# An antibody Fv against a Sphingomonas DUF6894 protein

An arginine, long and positively charged, sits in a loop of the target, a DUF6894 family protein from Sphingomonas, just ahead of two glycines and a proline. The binder, an antibody Fv, covers this loop, nearby strands, part of a helix and an acidic loop. Nothing here has been assayed: every structure and every effect on binding is a model's prediction.

Target: MPQFFLHLHECGRVTRDEEGFEFASVDDARQEAIRSARDIMCGTMHDGTLCLGCHIEVQDARGGPSFVVPFREAVRVSED

Starting Fv: VH: DVQLQESGPGLVKPSQSLSLTCSVTGYPFTEYDMINWIRQFPGNKLEWMGYILYSGRTNYNPSLKNRVSITRDTSKNQFFLKLNSVTAEDTARYYCTRLNSDGLYWGQGTLVTVSA VL: DIVMTQSQKFMSTSVGDRVSITCKASQNVNKLLAWYQQKPGQSPKLLIYSISTRDTGVPDRFTGSGSGTDFTLTINNMKSEDLADYFCQQNYIPPWTFGAGTKLELK

Computed backbone of the complex, before any changes:
């Protein structure tokens, strides 16, 4: 099973995933990164903070990041 | 199958810039791909130089002190390494690698000698 | 930078032997430790990632072990095609760094 690590990048600070995940596909890793971004945004809303410039780095255990999921892309933002 | 081929001048004079091309064939390049540049010095020491993601996002080894840049031409499936202000200590075999969902692939490497 | 130390530059061995190559990281690299094999005239080849997971096509005689800062690549029943340089690498915190390598030689 491919192994992935989901690292959180917040305003230059990096919180590294130390446990990792085993996913059947890279698309599953993307969905978990989206879910994680949404969970974090929900949590920070209590402090009145929303970091659309933050991102999840999805790292393939074989050699490094495959891609990133920006928080802005994990949600739909409306300005009515 | 995925193939990577490094190319460029084999000899570069000190203080000039080293420019290399990585040509990638095989599977189409996707948002899940990453290209690294890694060099191997005489005596076998390996050094990671940096990567570029499909999105164009880069990350560089700080030991190279902003001398390095990695760029791409997605229409040609080519990736480029530029290393400025070279010295004899930059003499090495330069590799590009591709990480995708199927695995990690290495080119054969190209030798670059920096000599007056 | 995380320094990866392979204290043995050369190791003499014989076909059929069990060989253990060690690697020490200057700080915890979690699970993000890999081993590469490089035969003469060839590019490095990934053998083991995440400490103990063999890459596709790597024979069972190659095993990885360790945790935190201390890691071992073990070759059981050494074969002549296993004569090569072996490098450890961390990919936990950039810049990703390699050990200086251990060369296996025939006695």

HC and LC mark the binder's heavy and light chains, numbered sequentially along each chain rather than by an antibody scheme. Each variant is built on and compared with the template, the best design so far.

## HC R57->Y and LC W96->Y

HC R57, in CDR-H2, lies against target V68, while LC W96, in CDR-L3, covers target G64 and P65. Put simply, exchanging both for tyrosine is predicted to make the binder stick more tightly, and this variant becomes the template.

HC Y57 packs against and hydrogen-bonds to target H55, and LC Y96 keeps the tryptophan's partners. HC N100 and LC N91 gain backbone hydrogen bonds with target R62 and G63, respectively. The smaller ring at LC 96 may let the target loop settle closer, but the two replacements cannot be credited separately.

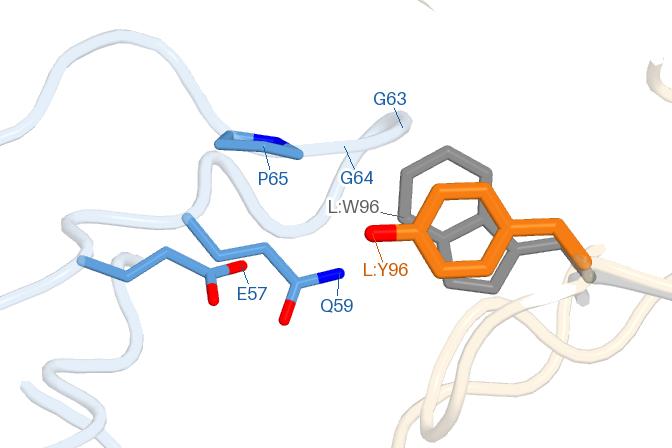
LC W96->Y near target E57, Q59 and G63 to P65, with the old side chain gray, the new one orange and target residues blue. Here and below, any dashes link polar atoms that lie close in one sampled model; the text counts only contacts that most of the models share.

## HC Y32->L

HC Y32, in CDR-H1, rests on target V26, D27 and R30 of the helix and on F67, hydrogen-bonding to D27 and, through the backbone, with S66. The binder bearing leucine here is expected to engage the target far less tightly than the template, which stays.

Leucine keeps only V26 and F67. The patch probably needs both halves of tyrosine, a ring for its hydrophobic part and a hydroxyl that reaches its charged edge.

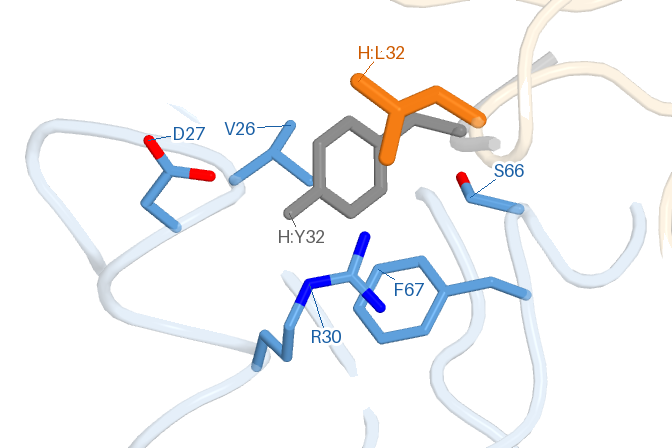
HC Y32->L with target V26, D27, R30, S66 and F67.

## HC Y32->I and HC G103->Q

Isoleucine replaces the same helix-binding tyrosine, and glutamine replaces HC G103, a CDR-H3 residue that only grazes target R62. Modelled binding shows a large loss relative to the template, and neither is kept.

HC I32 touches only target V26, and HC Q103 adds no real contact. Across the interface, LC K31 lets go of target F5 and E19. Given the leucine result, losing the tyrosine could explain this, though the glutamine may contribute.

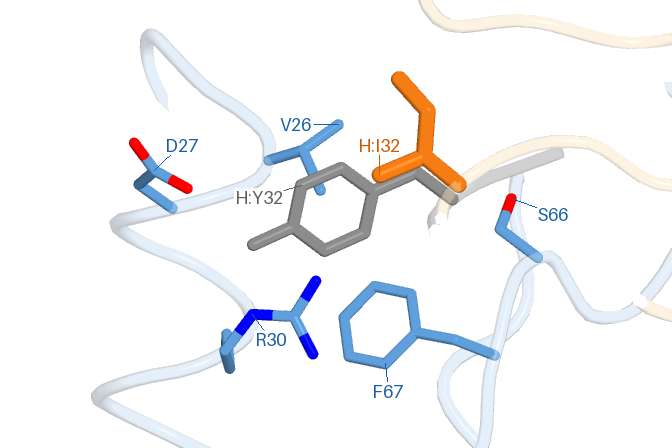
HC Y32->I with target V26, D27, R30, S66 and F67.

## HC N100->E and LC L32->I

HC N100, in CDR-H3, makes a backbone hydrogen bond with target R62, and LC L32, in CDR-L1, nestles against target F5, Q59 and A61. Introduced together, glutamate and isoleucine give a badly compromised predicted affinity, so the template stands.

The glutamate loses the hydrogen bond and forms no salt bridge with the arginine, while the isoleucine retains only F5. Branching nearer the backbone may stop isoleucine filling leucine's space, but either replacement could be responsible.

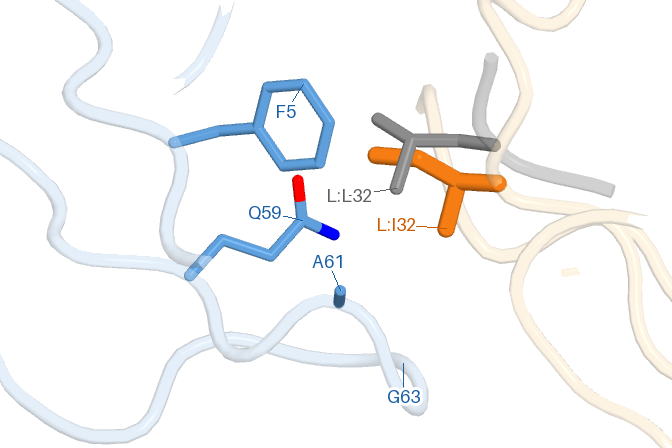
LC L32->I with target F5, Q59, A61 and G63.

## LC Y92->P and LC Y96->G

In CDR-L3, LC Y92 leans on target R16 and makes a backbone hydrogen bond with it, while LC Y96 covers target G64 and P65. Applied to the template, this pair strongly disfavors computed binding and is dropped.

The model finds no reliable docking, so there are no new contacts to read. Two rings are gone, and proline's constrained backbone together with glycine's flexibility could well reshape the CDR.

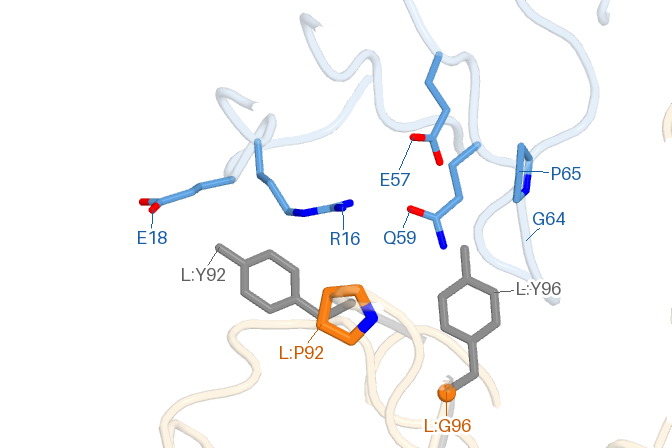
LC Y92->P and LC Y96->G laid onto the earlier design's pose, with target R16, E18, E57, Q59, G64 and P65.

## HC D102->E

In the template, HC D102 of CDR-H3 only brushes target R62. With glutamate here, the binder is predicted to stick much as before, and the template is retained.

The longer acid remains just as peripheral, and neighboring HC S101 loses its backbone hydrogen bond with R62. A little extra reach apparently does not deliver a salt bridge.

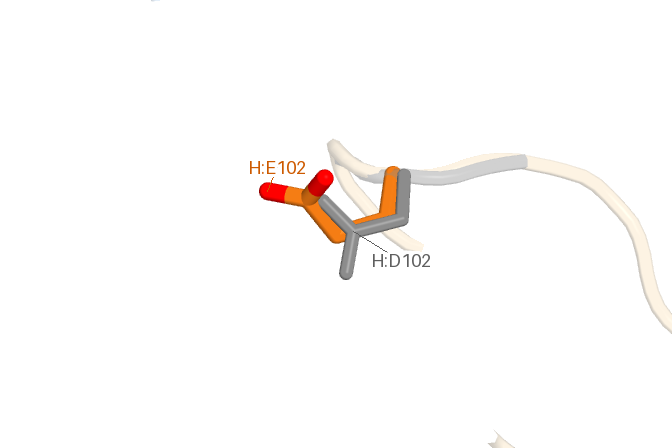
HC D102->E, with no target residue close enough to be drawn.

## HC L53->Q and LC K31->Y

HC L53, in CDR-H2, sits on target P65 and F67. LC K31, in CDR-L1, lies along target F5 and hydrogen-bonds to the backbone of E19. The binder bearing both replacements is expected to engage the target much more weakly than the template and is set aside.

No dependable pose emerges. Glutamine would bring a polar amide to a hydrophobic patch, and tyrosine removes a positive charge beside the acidic loop; either might be the cause.

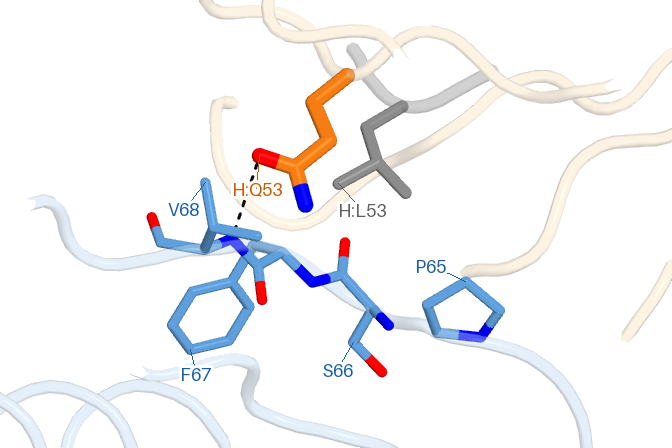
HC L53->Q with target P65, S66, F67 and V68.

## LC N30->G

LC N30, in CDR-L1, touches target E18 and hydrogen-bonds to its backbone. For the glycine variant, modelled binding shows a gain, making it the new template.

Glycine has no stable contact of its own, but LC Y92 now packs against target E18 and hydrogen-bonds to it, while LC I93 leaves target R16. Removing the asparagine seems to make room for the ring to meet the glutamate, so a residue in contact need not be a helpful one.

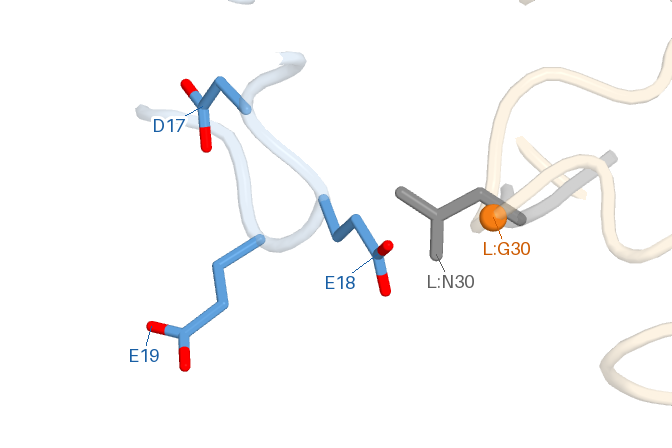
LC N30->G with target D17, E18 and E19.

## LC Y49->Q and LC T53->E

The framework residue LC Y49 lies against target A61 and R62, whereas LC T53, in CDR-L2, has no persistent partner. With glutamine and glutamate introduced, predicted affinity falls sharply, and the template is unchanged.

LC Q49 still touches both residues and LC E53 finds no partner, but LC N91 loses its hydrogen bonds to the backbone of target A61 and G63. A broad ring may seat this loop better than a flexible amide does, although the added charge cannot be excluded as a cause.

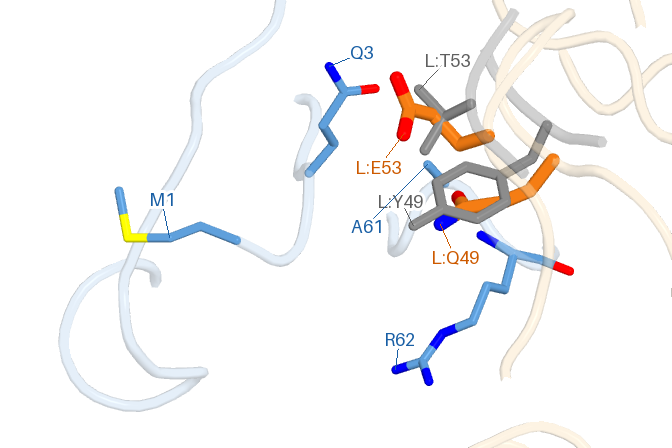
LC Y49->Q and LC T53->E with target M1, Q3, A61 and R62.

## LC Y92->K

LC Y92 now packs against and hydrogen-bonds with both target R16 and E18. Applied to the template, lysine disfavors predicted binding and is not carried forward.

It keeps the R16 contacts and forms a salt bridge with E18, but the ring's packing on E18 is gone, and LC L32 slips off target A61. An exposed salt bridge competes with water and probably repays little, particularly with the positive R16 alongside.

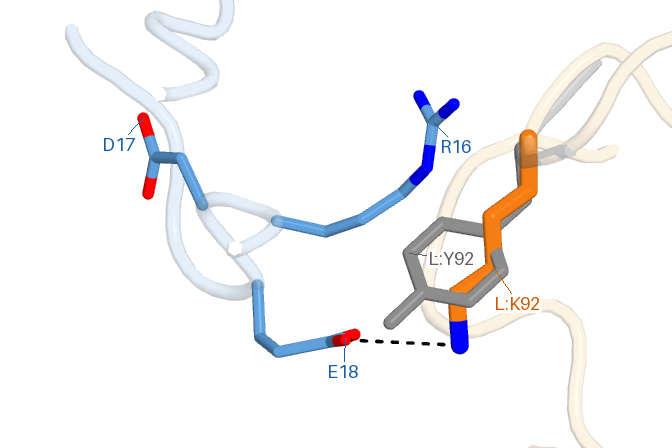
LC Y92->K with target R16, D17 and E18.

## HC L53->F

This time the leucine on target P65 and F67 is replaced alone. Put simply, phenylalanine makes the binder stick far less tightly in the model, so leucine stays.

The ring touches more of the target, from P65 through V68, yet HC Y32 loses its backbone hydrogen bond with target S66 and HC L99 loses contact with target R62. The extra bulk plausibly props the heavy chain away from its other partners.

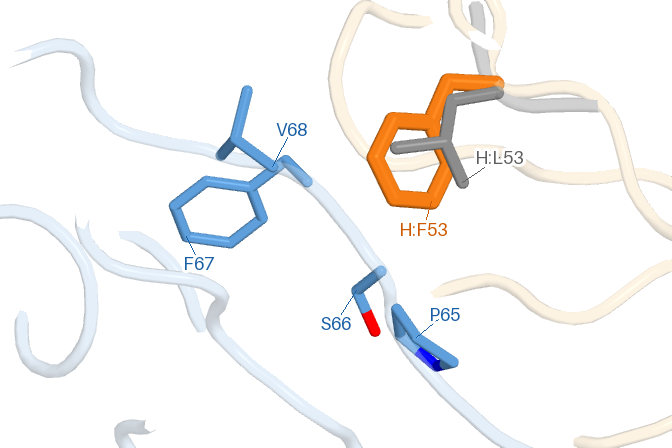
HC L53->F with target P65, S66, F67 and V68.

## LC Y92->F

This replacement removes only the hydroxyl from the ring that meets target R16 and E18. The binder bearing it is predicted to engage the target more tightly than the template and takes its place.

The hydrogen bond to E18 disappears, as does that from LC K31 to the backbone of target E19. The ring still packs on both residues, the backbone bond with R16 survives, and LC I93 returns to R16. Taken with the lysine result, this suggests that aromatic packing matters more here than a polar link to E18.

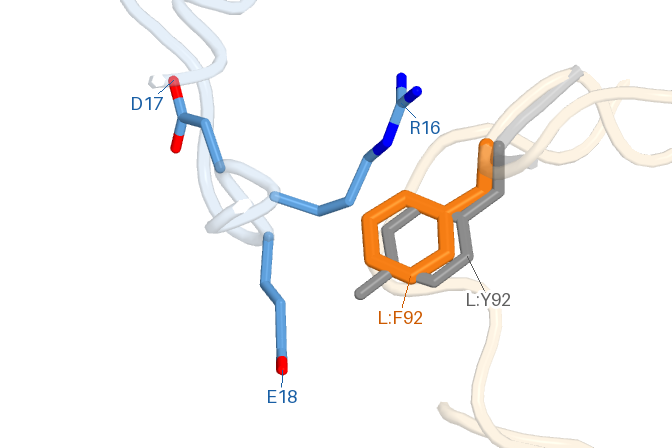
LC Y92->F with target R16, D17 and E18.

## HC D102->Y

Here the aspartate at the fringe of target R62 gives way to an uncharged ring. Computed binding is about level with the template, which remains.

Tyrosine also makes only glancing contact. With aspartate, glutamate and tyrosine faring alike, this side chain probably points away from the interface.

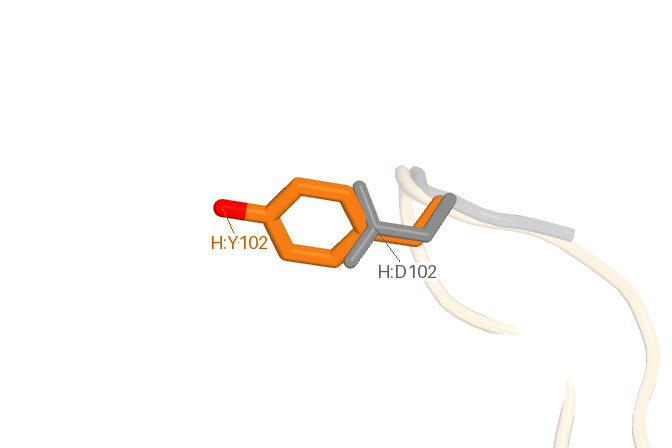
HC D102->Y, with no target residue close enough to be drawn.

## HC T58->I

HC T58, in CDR-H2, has no lasting contact with the target. Introduced here, isoleucine leaves predicted affinity essentially conserved and is not adopted.

It makes no lasting contact either, so its added hydrophobic surface presumably has no target surface to cover.

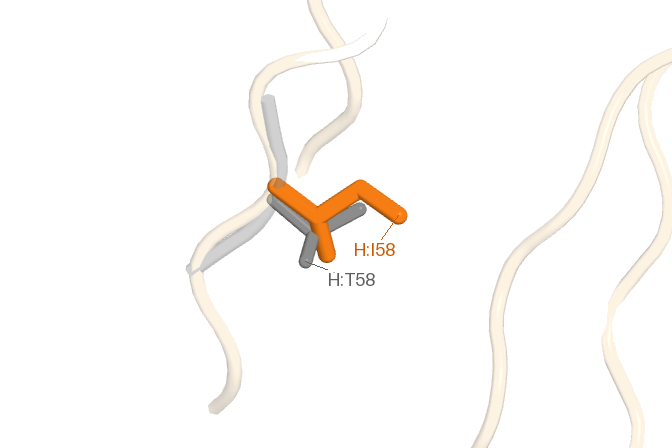
HC T58->I, with no target residue close enough to be drawn.

## HC N100->D

Aspartate replaces the asparagine that makes a backbone hydrogen bond with target R62. Applied to the template, it is roughly neutral for modelled binding, and asparagine stays.

The bond persists and no salt bridge appears, suggesting that backbone placement counts for more than charge. Aspartate closely matches asparagine in shape, so this does not clear the longer glutamate tried earlier.

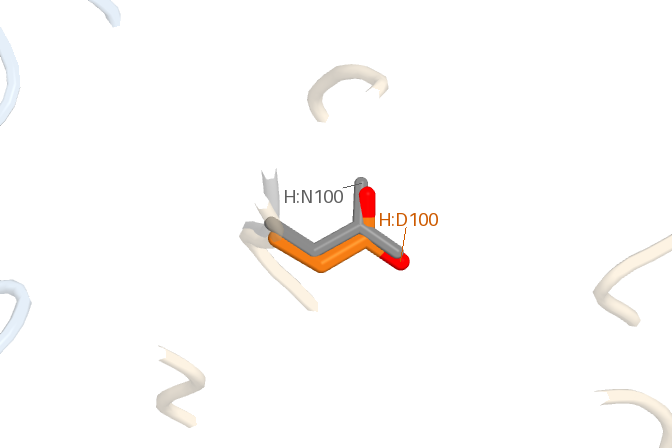
HC N100->D, with no target residue close enough to be drawn.

## HC G103->S and LC Y49->R

HC G103 skims target R62, and LC Y49 supports target A61 and R62. With serine and arginine in their places, the binder is expected to stick much less tightly, and the template holds.

The model cannot place this variant with confidence. The new arginine could repel target R62, or CDR-H3 may need its glycine; neither position is ever changed alone.

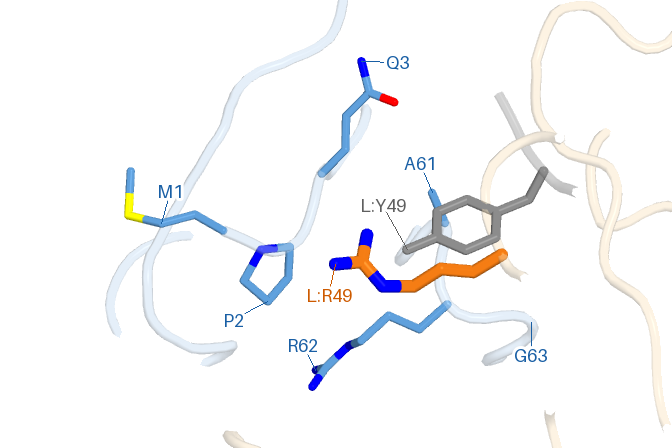
LC Y49->R with target M1, P2, Q3, A61, R62 and G63.

## The resulting design

The best design carries HC R57->Y, LC N30->G, LC Y92->F and LC W96->Y. It has a confidently modelled interface and is predicted to bind far better than the starting Fv.

Final Fv: VH: DVQLQESGPGLVKPSQSLSLTCSVTGYPFTEYDMINWIRQFPGNKLEWMGYILYSGYTNYNPSLKNRVSITRDTSKNQFFLKLNSVTAEDTARYYCTRLNSDGLYWGQGTLVTVSA VL: DIVMTQSQKFMSTSVGDRVSITCKASQNVGKLLAWYQQKPGQSPKLLIYSISTRDTGVPDRFTGSGSGTDFTLTINNMKSEDLADYFCQQNFIPPYTFGAGTKLELK

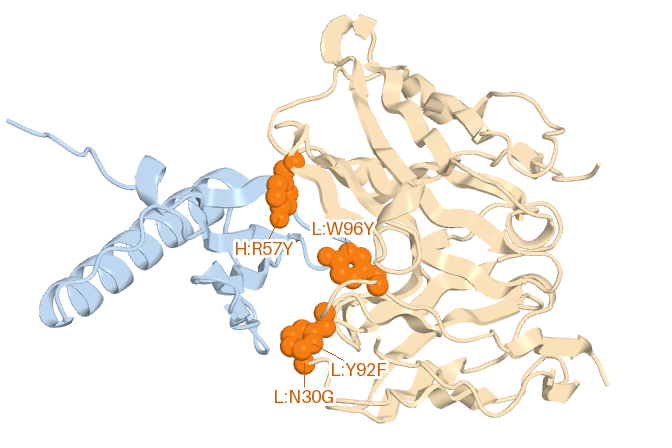
The whole final complex, with the target pale blue, the binder pale orange and side chains that differ from the start as orange spheres.

## What this target wants

The predictions favor a close fit around the target loop from A61 to P65. HC L99, LC L46 and LC Y49 pack around target R62, with backbone hydrogen bonds from HC N100 and S101. LC L32, N91 and Y96 and HC M34 and Y51 line the rest of the loop. Keeping LC L32, LC Y49 and HC G103 looks prudent, though that evidence comes from paired replacements. Tyrosine at HC 57 is likewise supported only as part of a pair, and its H55 contact is absent from the final model.

At the helix, the predictions favor tyrosine at HC 32, spanning target V26, D27, R30 and F67, with a leucine-sized hydrophobe at HC 53 beside it. Near target R16 and E18, they favor phenylalanine at LC 92 and glycine at LC 30, with LC K31 forming a salt bridge to target E19 in the final model.

They argue against aliphatic residues at HC 32, a bulky ring at HC 53, and trading the LC 92 ring for a salt bridge. The replacements tried at HC 58 and HC 102, like aspartate at HC 100, make little predicted difference.